A methionine on a helix of the target lies at the heart of this binding site, where the nanobody's CDR1 and CDR3 loops meet. Proline, histidine and aspartate residues lie near it along the chain, and a loop carrying two tryptophans sits alongside. The target is a papain-family (peptidase C1A) protein from the Brassicaceae.

Target sequence: MYIWTGGCWAFSAVAAVEGVTKIARGNLVSLSEQQLLDCDREHNNGCSGGIMSDAFSYIIKNRGIASEQAYPFQMKEGICRYNGRPTASIRGFQTVPSNNERALLEAVSRQPVSVSIDADGPGFMHYSGGVYDEPYCGTSVNHAVTFVGYGTSPEGIKYWLAKNSWGETWGENGYIRIRRDVEWPQGMCGVAQYAFYPVA

Starting nanobody: QVQLQESGGGSVQAGGSLRLSCVASGSDSRIKLMDWYRQAPGKQRELVAGISKSGYTLYGDFVKGRFTISRDNAKNTVYLQMDSLKPEDTAVYYCAAKVVYFGFRIITYWGHGTQVTVSS

Predicted starting complex, target first:
Amino acid sequence: MYIWTGGCWAFSAVAAVEGVTKIARGNLVSLSEQQLLDCDREHNNGCSGGIMSDAFSYIIKNRGIASEQAYPFQMKEGICRYNGRPTASIRGFQTVPSNNERALLEAVSRQPVSVSIDADGPGFMHYSGGVYDEPYCGTSVNHAVTFVGYGTSPEGIKYWLAKNSWGETWGENGYIRIRRDVEWPQGMCGVAQYAFYPVA
Amino acid sequence: QVQLQESGGGSVQAGGSLRLSCVASGSDSRIKLMDWYRQAPGKQRELVAGISKSGYTLYGDFVKGRFTISRDNAKNTVYLQMDSLKPEDTAVYYCAAKVVYFGFRIITYWGHGTQVTVSS
């Protein structure tokens, strides 16, 4: 699924790779979204859009991805400056079975998962906290986030915990809790439709 | 840069109607969301209504069906039709435009505001 909303695909892919790398190696690694924006150009288009599965394919073919420190984020796409010194790599990736929140739950229970979402409504952009439970959130995905967990609120509402790429002043310190286990197979805001995770 | 100009404010009796307009102009920006906010003296600015470029809408709870937001994408103009006005609606109304800068952060541009006064 092509994501047309700028560089979110790169942030989603990197967050998922950071997550699985920490699980596999035991230490936190900050990895370069800028390398993806600048260098992953065969099937992705920098700040004009991309797909997380193609980002994982790039990392596999490139034999890795540099640290954030070595290849810092520049807030715009540029010329590829990768110097061949990776900090992390992945062996492959998997697609979560579509329209199946239970399969998504199993994947998220093991590691962070890159997820496509419909973020086009004003409720998402105005989100400031709580469990996001918009009655008419669409299912035409157009944005990418990373699911890093799940839970149940004190009020008993099940949710996904997602990392967004719009900075720490949006949402709950850059995160959103999205209602989980809804009555339609696509999930709240289409979150169960197009999800991918890297294999360390 | 996005520049915003509100118009249509004024004084009206309770139960009356007003239509606010906001025209967006400026350099080649991709506005994702246009909002109306309001602020009464001594109170925090609060969302009245928002409309996305594709036409999805959101209203503050206090609106209760009395206001309607709409937009004309060709004119880069957003409207707020305000019906059944109450004295509690008295405030400065602000237009806001939200841009997601290359997908990385939200930048909000604000208009100068237009006064709405509703008398008993």

All structures and binding effects described here are computed, not measured. Residues are numbered sequentially along each chain, not by an antibody scheme. Each candidate edits the current lead, which at first is the starting nanobody.

## Candidate 1: G50V/I106K

The binder's Gly50, in CDR2, grazes target Pro122, while Ile106 in CDR3 rests against target Met125, Trp166 and Trp170. The pair of edits is predicted to weaken binding greatly and is dropped. No reliable pose emerges. Placing a charge in that hydrophobic patch is a plausible cause, though Val50 may contribute.

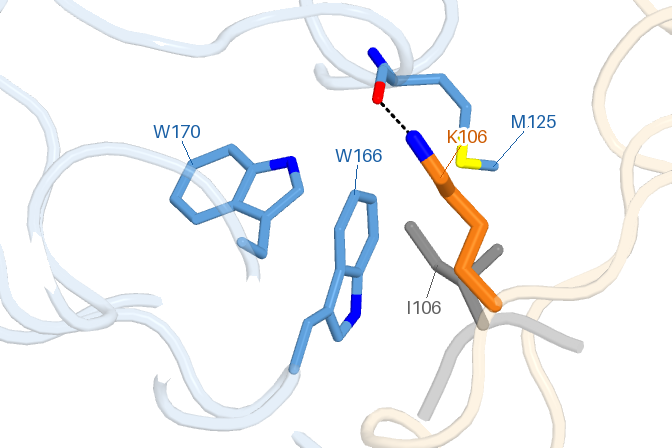
I106K beside target Met125, Trp166 and Trp170, with the old side chain gray, the new one orange and target residues blue. Dashes in these pictures mark polar contacts in a single prediction; a bond that most other predictions lack is treated as absent in the text.

## Candidate 2: R105L

Arg105, in CDR3, lies against target Met75. The calculation strongly disfavors leucine here, so arginine stays. The complex cannot be modelled confidently, which leaves the reason unclear.

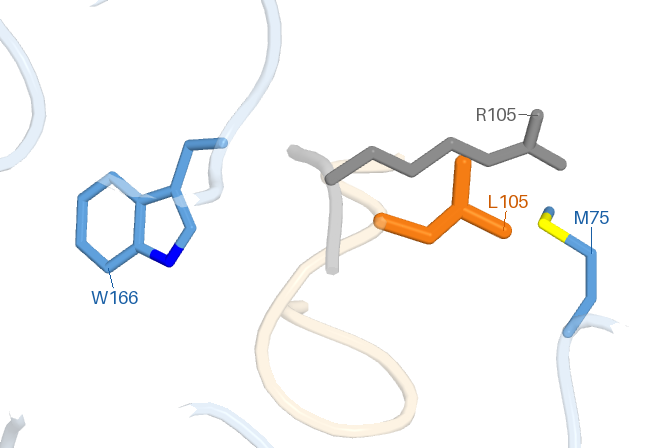
R105L with target Met75 and Trp166.

## Candidate 3: S52R/Y56F

In CDR2, Ser52 lightly brushes target Asp120 and Pro122, and Tyr56 covers target Asp120 and Gly121. These edits are expected to hurt badly and are discarded. There is no dependable pose, but arginine may be too bulky for position 52.

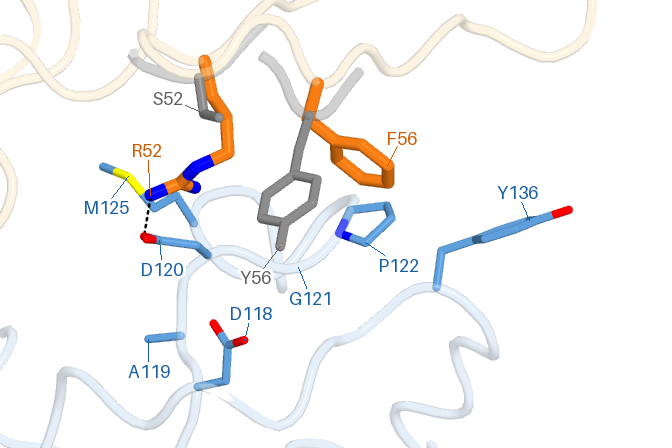
S52R/Y56F near target Asp118, Asp120, Gly121 and Pro122.

## Candidate 4: K32H/L58K

Lys32 in CDR1 touches target Met125, and Leu58 in CDR2 touches target Pro122. The combination is predicted to destabilize the complex, and the current lead stands. Both contacts survive, and Lys58 adds a salt bridge to target Glu134. The contacts do not explain the loss, and they show that a new salt bridge is no guarantee of improvement.

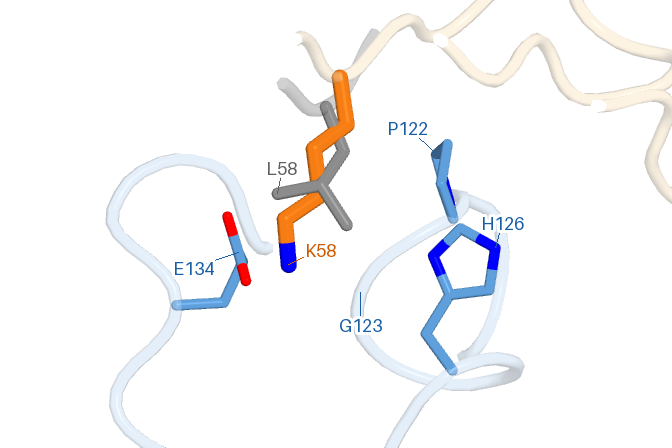
L58K with target Pro122, His126 and Glu134.

## Candidate 5: L58W/G103L

Leu58 sits on target Pro122, while Gly103 in CDR3 skims target Gly6, Gly7, Ser165 and Trp166. Enlarging both is heavily disfavored by the calculation, and neither edit is kept. The binder's placement becomes uncertain, perhaps because one or both side chains crowd the interface.

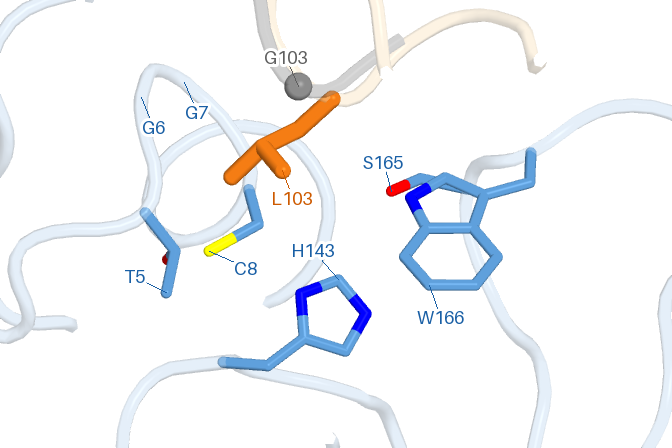
G103L among target Gly6, Gly7, Ser165 and Trp166.

## Candidate 6: S52R/I106Y

Ser52 only just reaches target Asp120 and Pro122, whereas Ile106 nestles against target Met125, Trp166 and Trp170. Binding is predicted to weaken sharply, so the current lead is unchanged. With no trustworthy pose, this pair alone cannot show which larger residue is responsible.

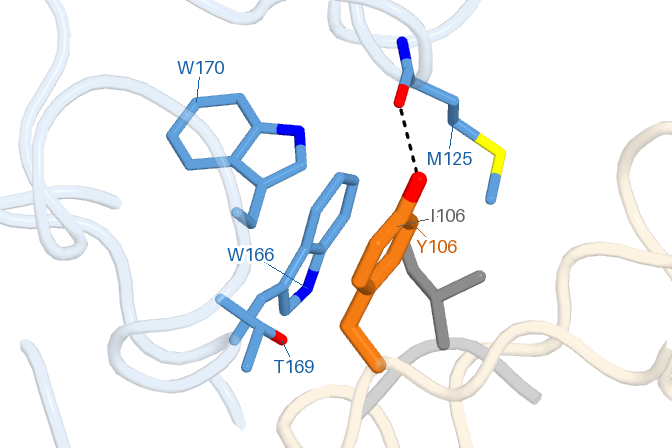
I106Y with target Met125, Trp166, Thr169 and Trp170.

## Candidate 7: I106Y

The same Ile106, on the target's methionine and tryptophan patch, now changes alone. Tyrosine is expected to hurt and is not adopted. The pose is again unreliable, but a large ring with a polar tip may fit poorly here. The loss is smaller than in candidate 6, suggesting that S52R does harm of its own.

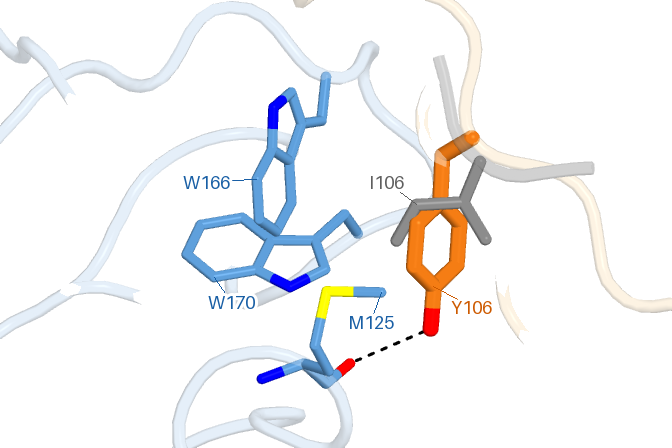
I106Y facing target Met125, Trp166 and Trp170.

## Candidate 8: L58I/K98R

Leu58 contacts target Pro122, and Lys98 in CDR3 contacts target Met125. These edits are predicted to destabilize the complex severely and are set aside. No convincing pose is available to explain why. Keeping the same chemical class evidently need not preserve fit.

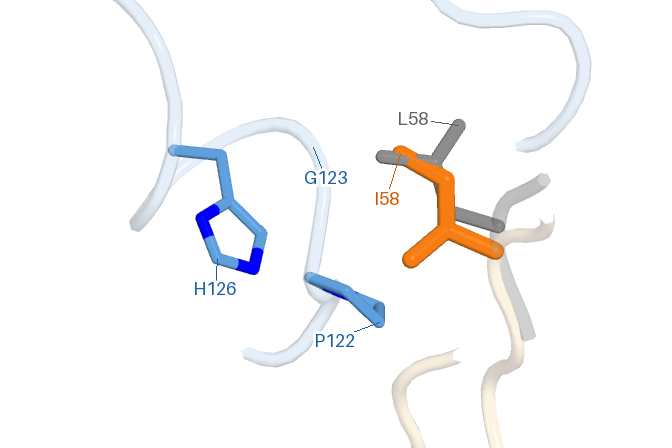
L58I beside target Pro122, Gly123 and His126.

## Candidate 9: Y56N/Y101W

Tyr56 lies over target Asp120 and Gly121, and Tyr101 in CDR3 leans on target Met75. Predicted binding is essentially unchanged, so the current lead remains. Asn56 makes only glancing contact around target Asp120, and Trp101 scarcely reaches Met75. The packing of the two tyrosines may therefore contribute little.

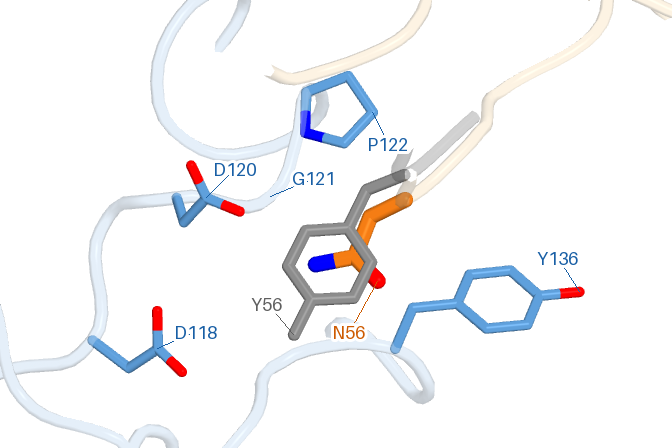
Y56N with target Asp120, Gly121, Pro122 and Tyr136.

## Candidate 10: Y56R/G103D

Tyr56 rests on target Asp120 and Gly121, and Gly103 faintly touches target Gly6, Gly7, Ser165 and Trp166. Together the edits are predicted to strengthen binding, and this candidate becomes the current lead.

Arg56 keeps the old packing, forms salt bridges with target Asp118 and Asp120, and hydrogen bonds to the backbone of target Cys137. Asp103 hydrogen bonds to target Ser165. Nearby, binder Phe102 gains contact with target Met75 but loses its backbone hydrogen bond to Gly7, and binder Phe104 leaves target Gly7 and Leu37. Matching a positive charge to the acidic patch probably helps, although neither edit is tested alone.

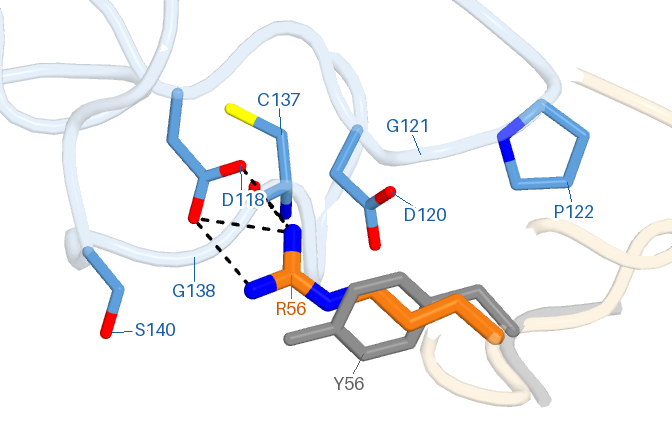
Y56R with target Asp118, Asp120, Gly121 and Cys137.

## Candidate 11: K32R/D35T

In CDR1, Lys32 lies along target Met125 and Asp35 hydrogen bonds to target His126. The calculation strongly disfavors this pair, which is dropped. Arg32 still meets Met125, but Thr35 has no stable partner. Binder Tyr37 picks up a hydrogen bond to His126, while binder Leu33 loses that histidine and binder Ser52 loses the hydrogen bond it now makes to target Asp120. Removing Asp35 may unsettle this network, though Arg32 could share the blame.

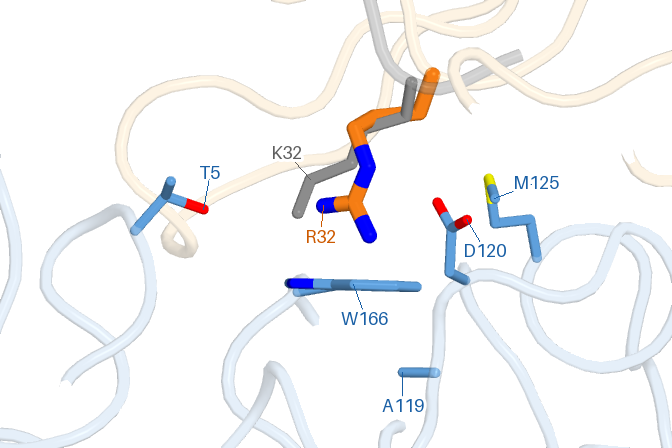
K32R near target Asp120, Met125 and Trp166.

## Candidate 12: F104R

In the current lead, Phe104 of CDR3 sits against target Phe11 and Phe73. Arginine is expected to help, and the edit is carried forward. Arg104 touches both rings and adds a backbone-to-backbone hydrogen bond with target Gly167. Binder Asp103 also gains contact with target Gly6 and a hydrogen bond to the backbone of Gly7. The benefit may come from better seating of the loop more than from the new charge.

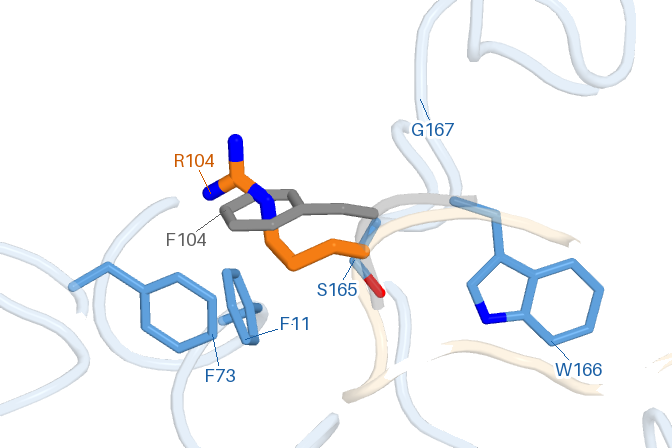
F104R with target Phe11, Phe73 and Gly167.

## Candidate 13: G50F/F102S

Gly50 is in marginal contact with target Pro122, while Phe102 in CDR3 spreads over target Phe73, Met75 and Lys76. The edits are predicted to weaken binding greatly and are rejected. No reliable pose results. Lost aromatic packing at 102 and crowding at 50 are both plausible causes.

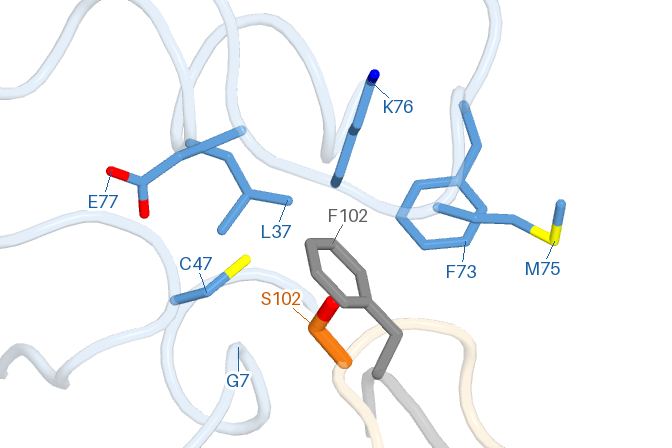
F102S beside target Phe73, Met75 and Lys76.

## Candidate 14: G50R/I106V

Gly50 borders target Pro122, and Ile106 occupies the patch of target Met125, Trp166 and Trp170. This pair is expected to hurt severely, leaving the current lead in place. The pose is uncertain, but valine may underfill the patch, or position 50 may lack room for a side chain.

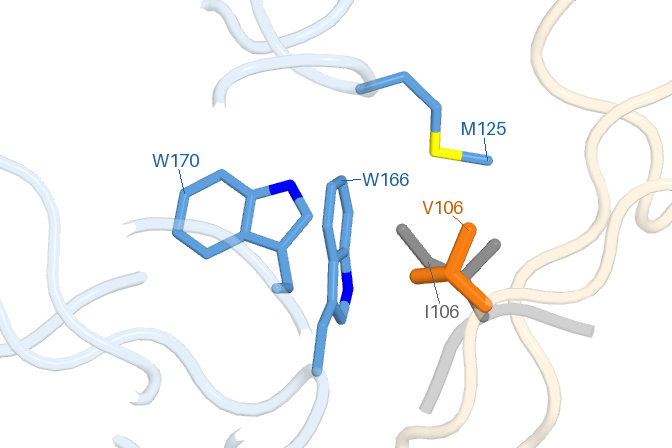
I106V with target Met125, Trp166 and Trp170.

## Candidate 15: S52W

Ser52 in the current lead tucks against target Asp120 and hydrogen bonds to it. Tryptophan is predicted to destabilize the complex greatly, so serine is retained. Although no firm pose emerges, this result and both S52R candidates suggest a tight space suited to a small polar residue.

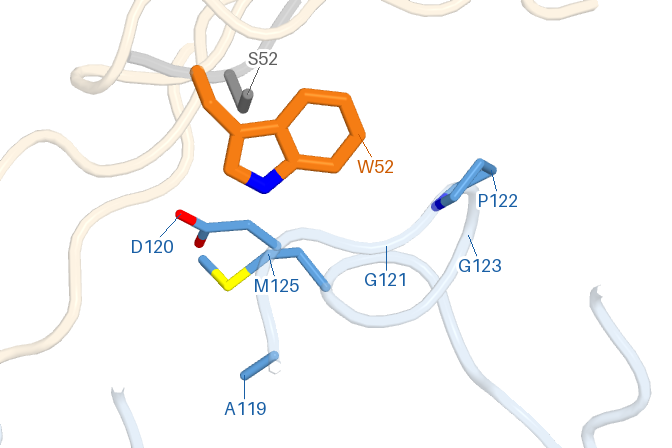
S52W near target Asp120, Gly121 and Pro122.

## Candidate 16: L58M/R104T

Leu58 touches target Pro122, while Arg104 lies against target Phe11 and Phe73 and bonds through its backbone to Gly167. The calculation favors the pair, and both edits enter the current lead. Met58 reaches target His126 as well as Pro122, and Thr104 preserves the contacts arginine made. Flexible methionine may follow the helix surface better, but the credit cannot be divided between the edits.

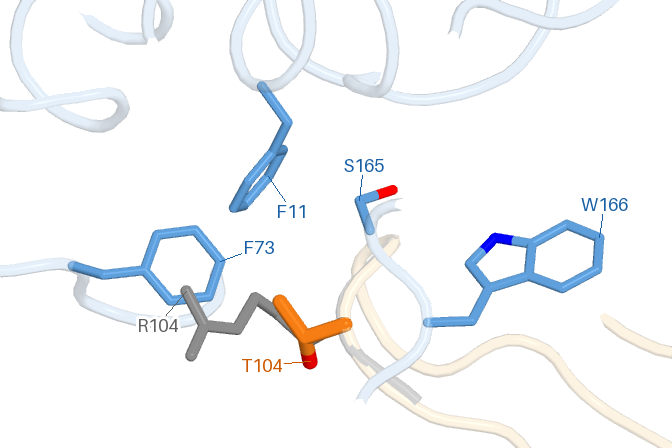
R104T with target Phe11, Phe73, Ser165 and Trp166.

## Candidate 17: K98L

Lys98 now spans target Met125 and His126. Leucine is predicted to weaken binding and is not kept. Leu98 reaches only Met125, and the binder's framework Leu47 also loses His126, although binder Val100 gains contact with Met125. Poorer coverage of the histidine is a likely cost.

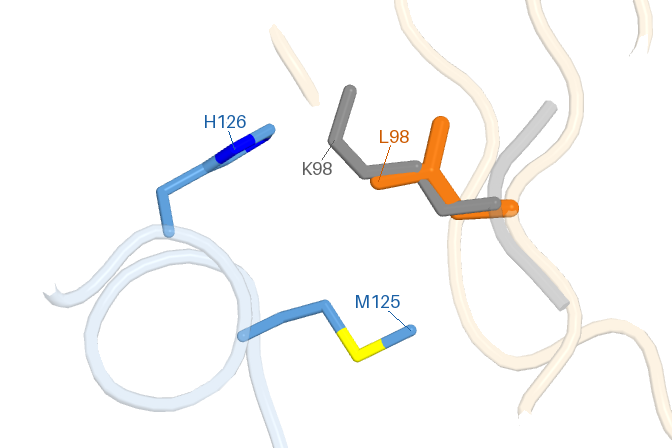
K98L beside target Met125 and His126.

## What this target wants from a binder

The best design is candidate 16, which carries Y56R/L58M/G103D/F104T and is strongly favored over the start by the calculation.

Final sequence: QVQLQESGGGSVQAGGSLRLSCVASGSDSRIKLMDWYRQAPGKQRELVAGISKSGRTMYGDFVKGRFTISRDNAKNTVYLQMDSLKPEDTAVYYCAAKVVYFDTRIITYWGHGTQVTVSS

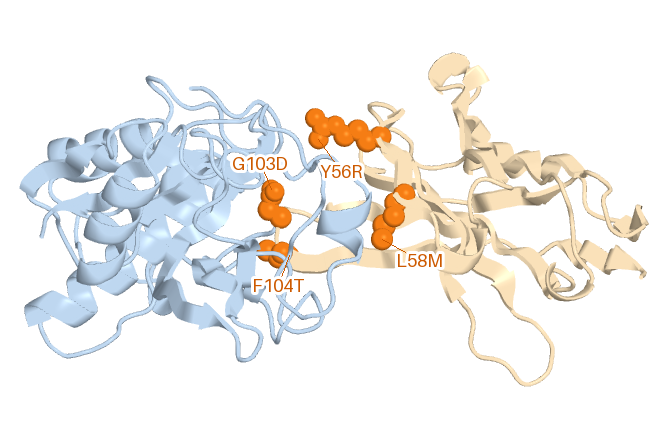
The final complex, with the target pale blue, the binder pale orange and side chains that differ from the start as orange spheres.

In this confidently modelled interface, binder Lys32, Leu33, Leu47, Met58 and Lys98 cover the target helix bearing Pro122, Met125 and His126, while Asp35 hydrogen bonds to the histidine. The predictions favor long, flexible side chains at 58 and 98, and hydrophobic isoleucine at 106 against target Met125, Trp166 and Trp170.

They also favor arginine at 56, facing target Asp118 and Asp120, together with aspartate at 103, which hydrogen bonds to the target's loops. Binder Phe102 supplies aromatic packing against target Phe73 and Met75. Position 104 accepts arginine or threonine, both of which allow a backbone bond to target Gly167.

The predictions argue against bulk at 52, leucine at 98 or 105, and tyrosine at 106. Replacing Gly50, Lys32, Asp35 or Phe102 also looks risky, though that evidence comes only from paired edits.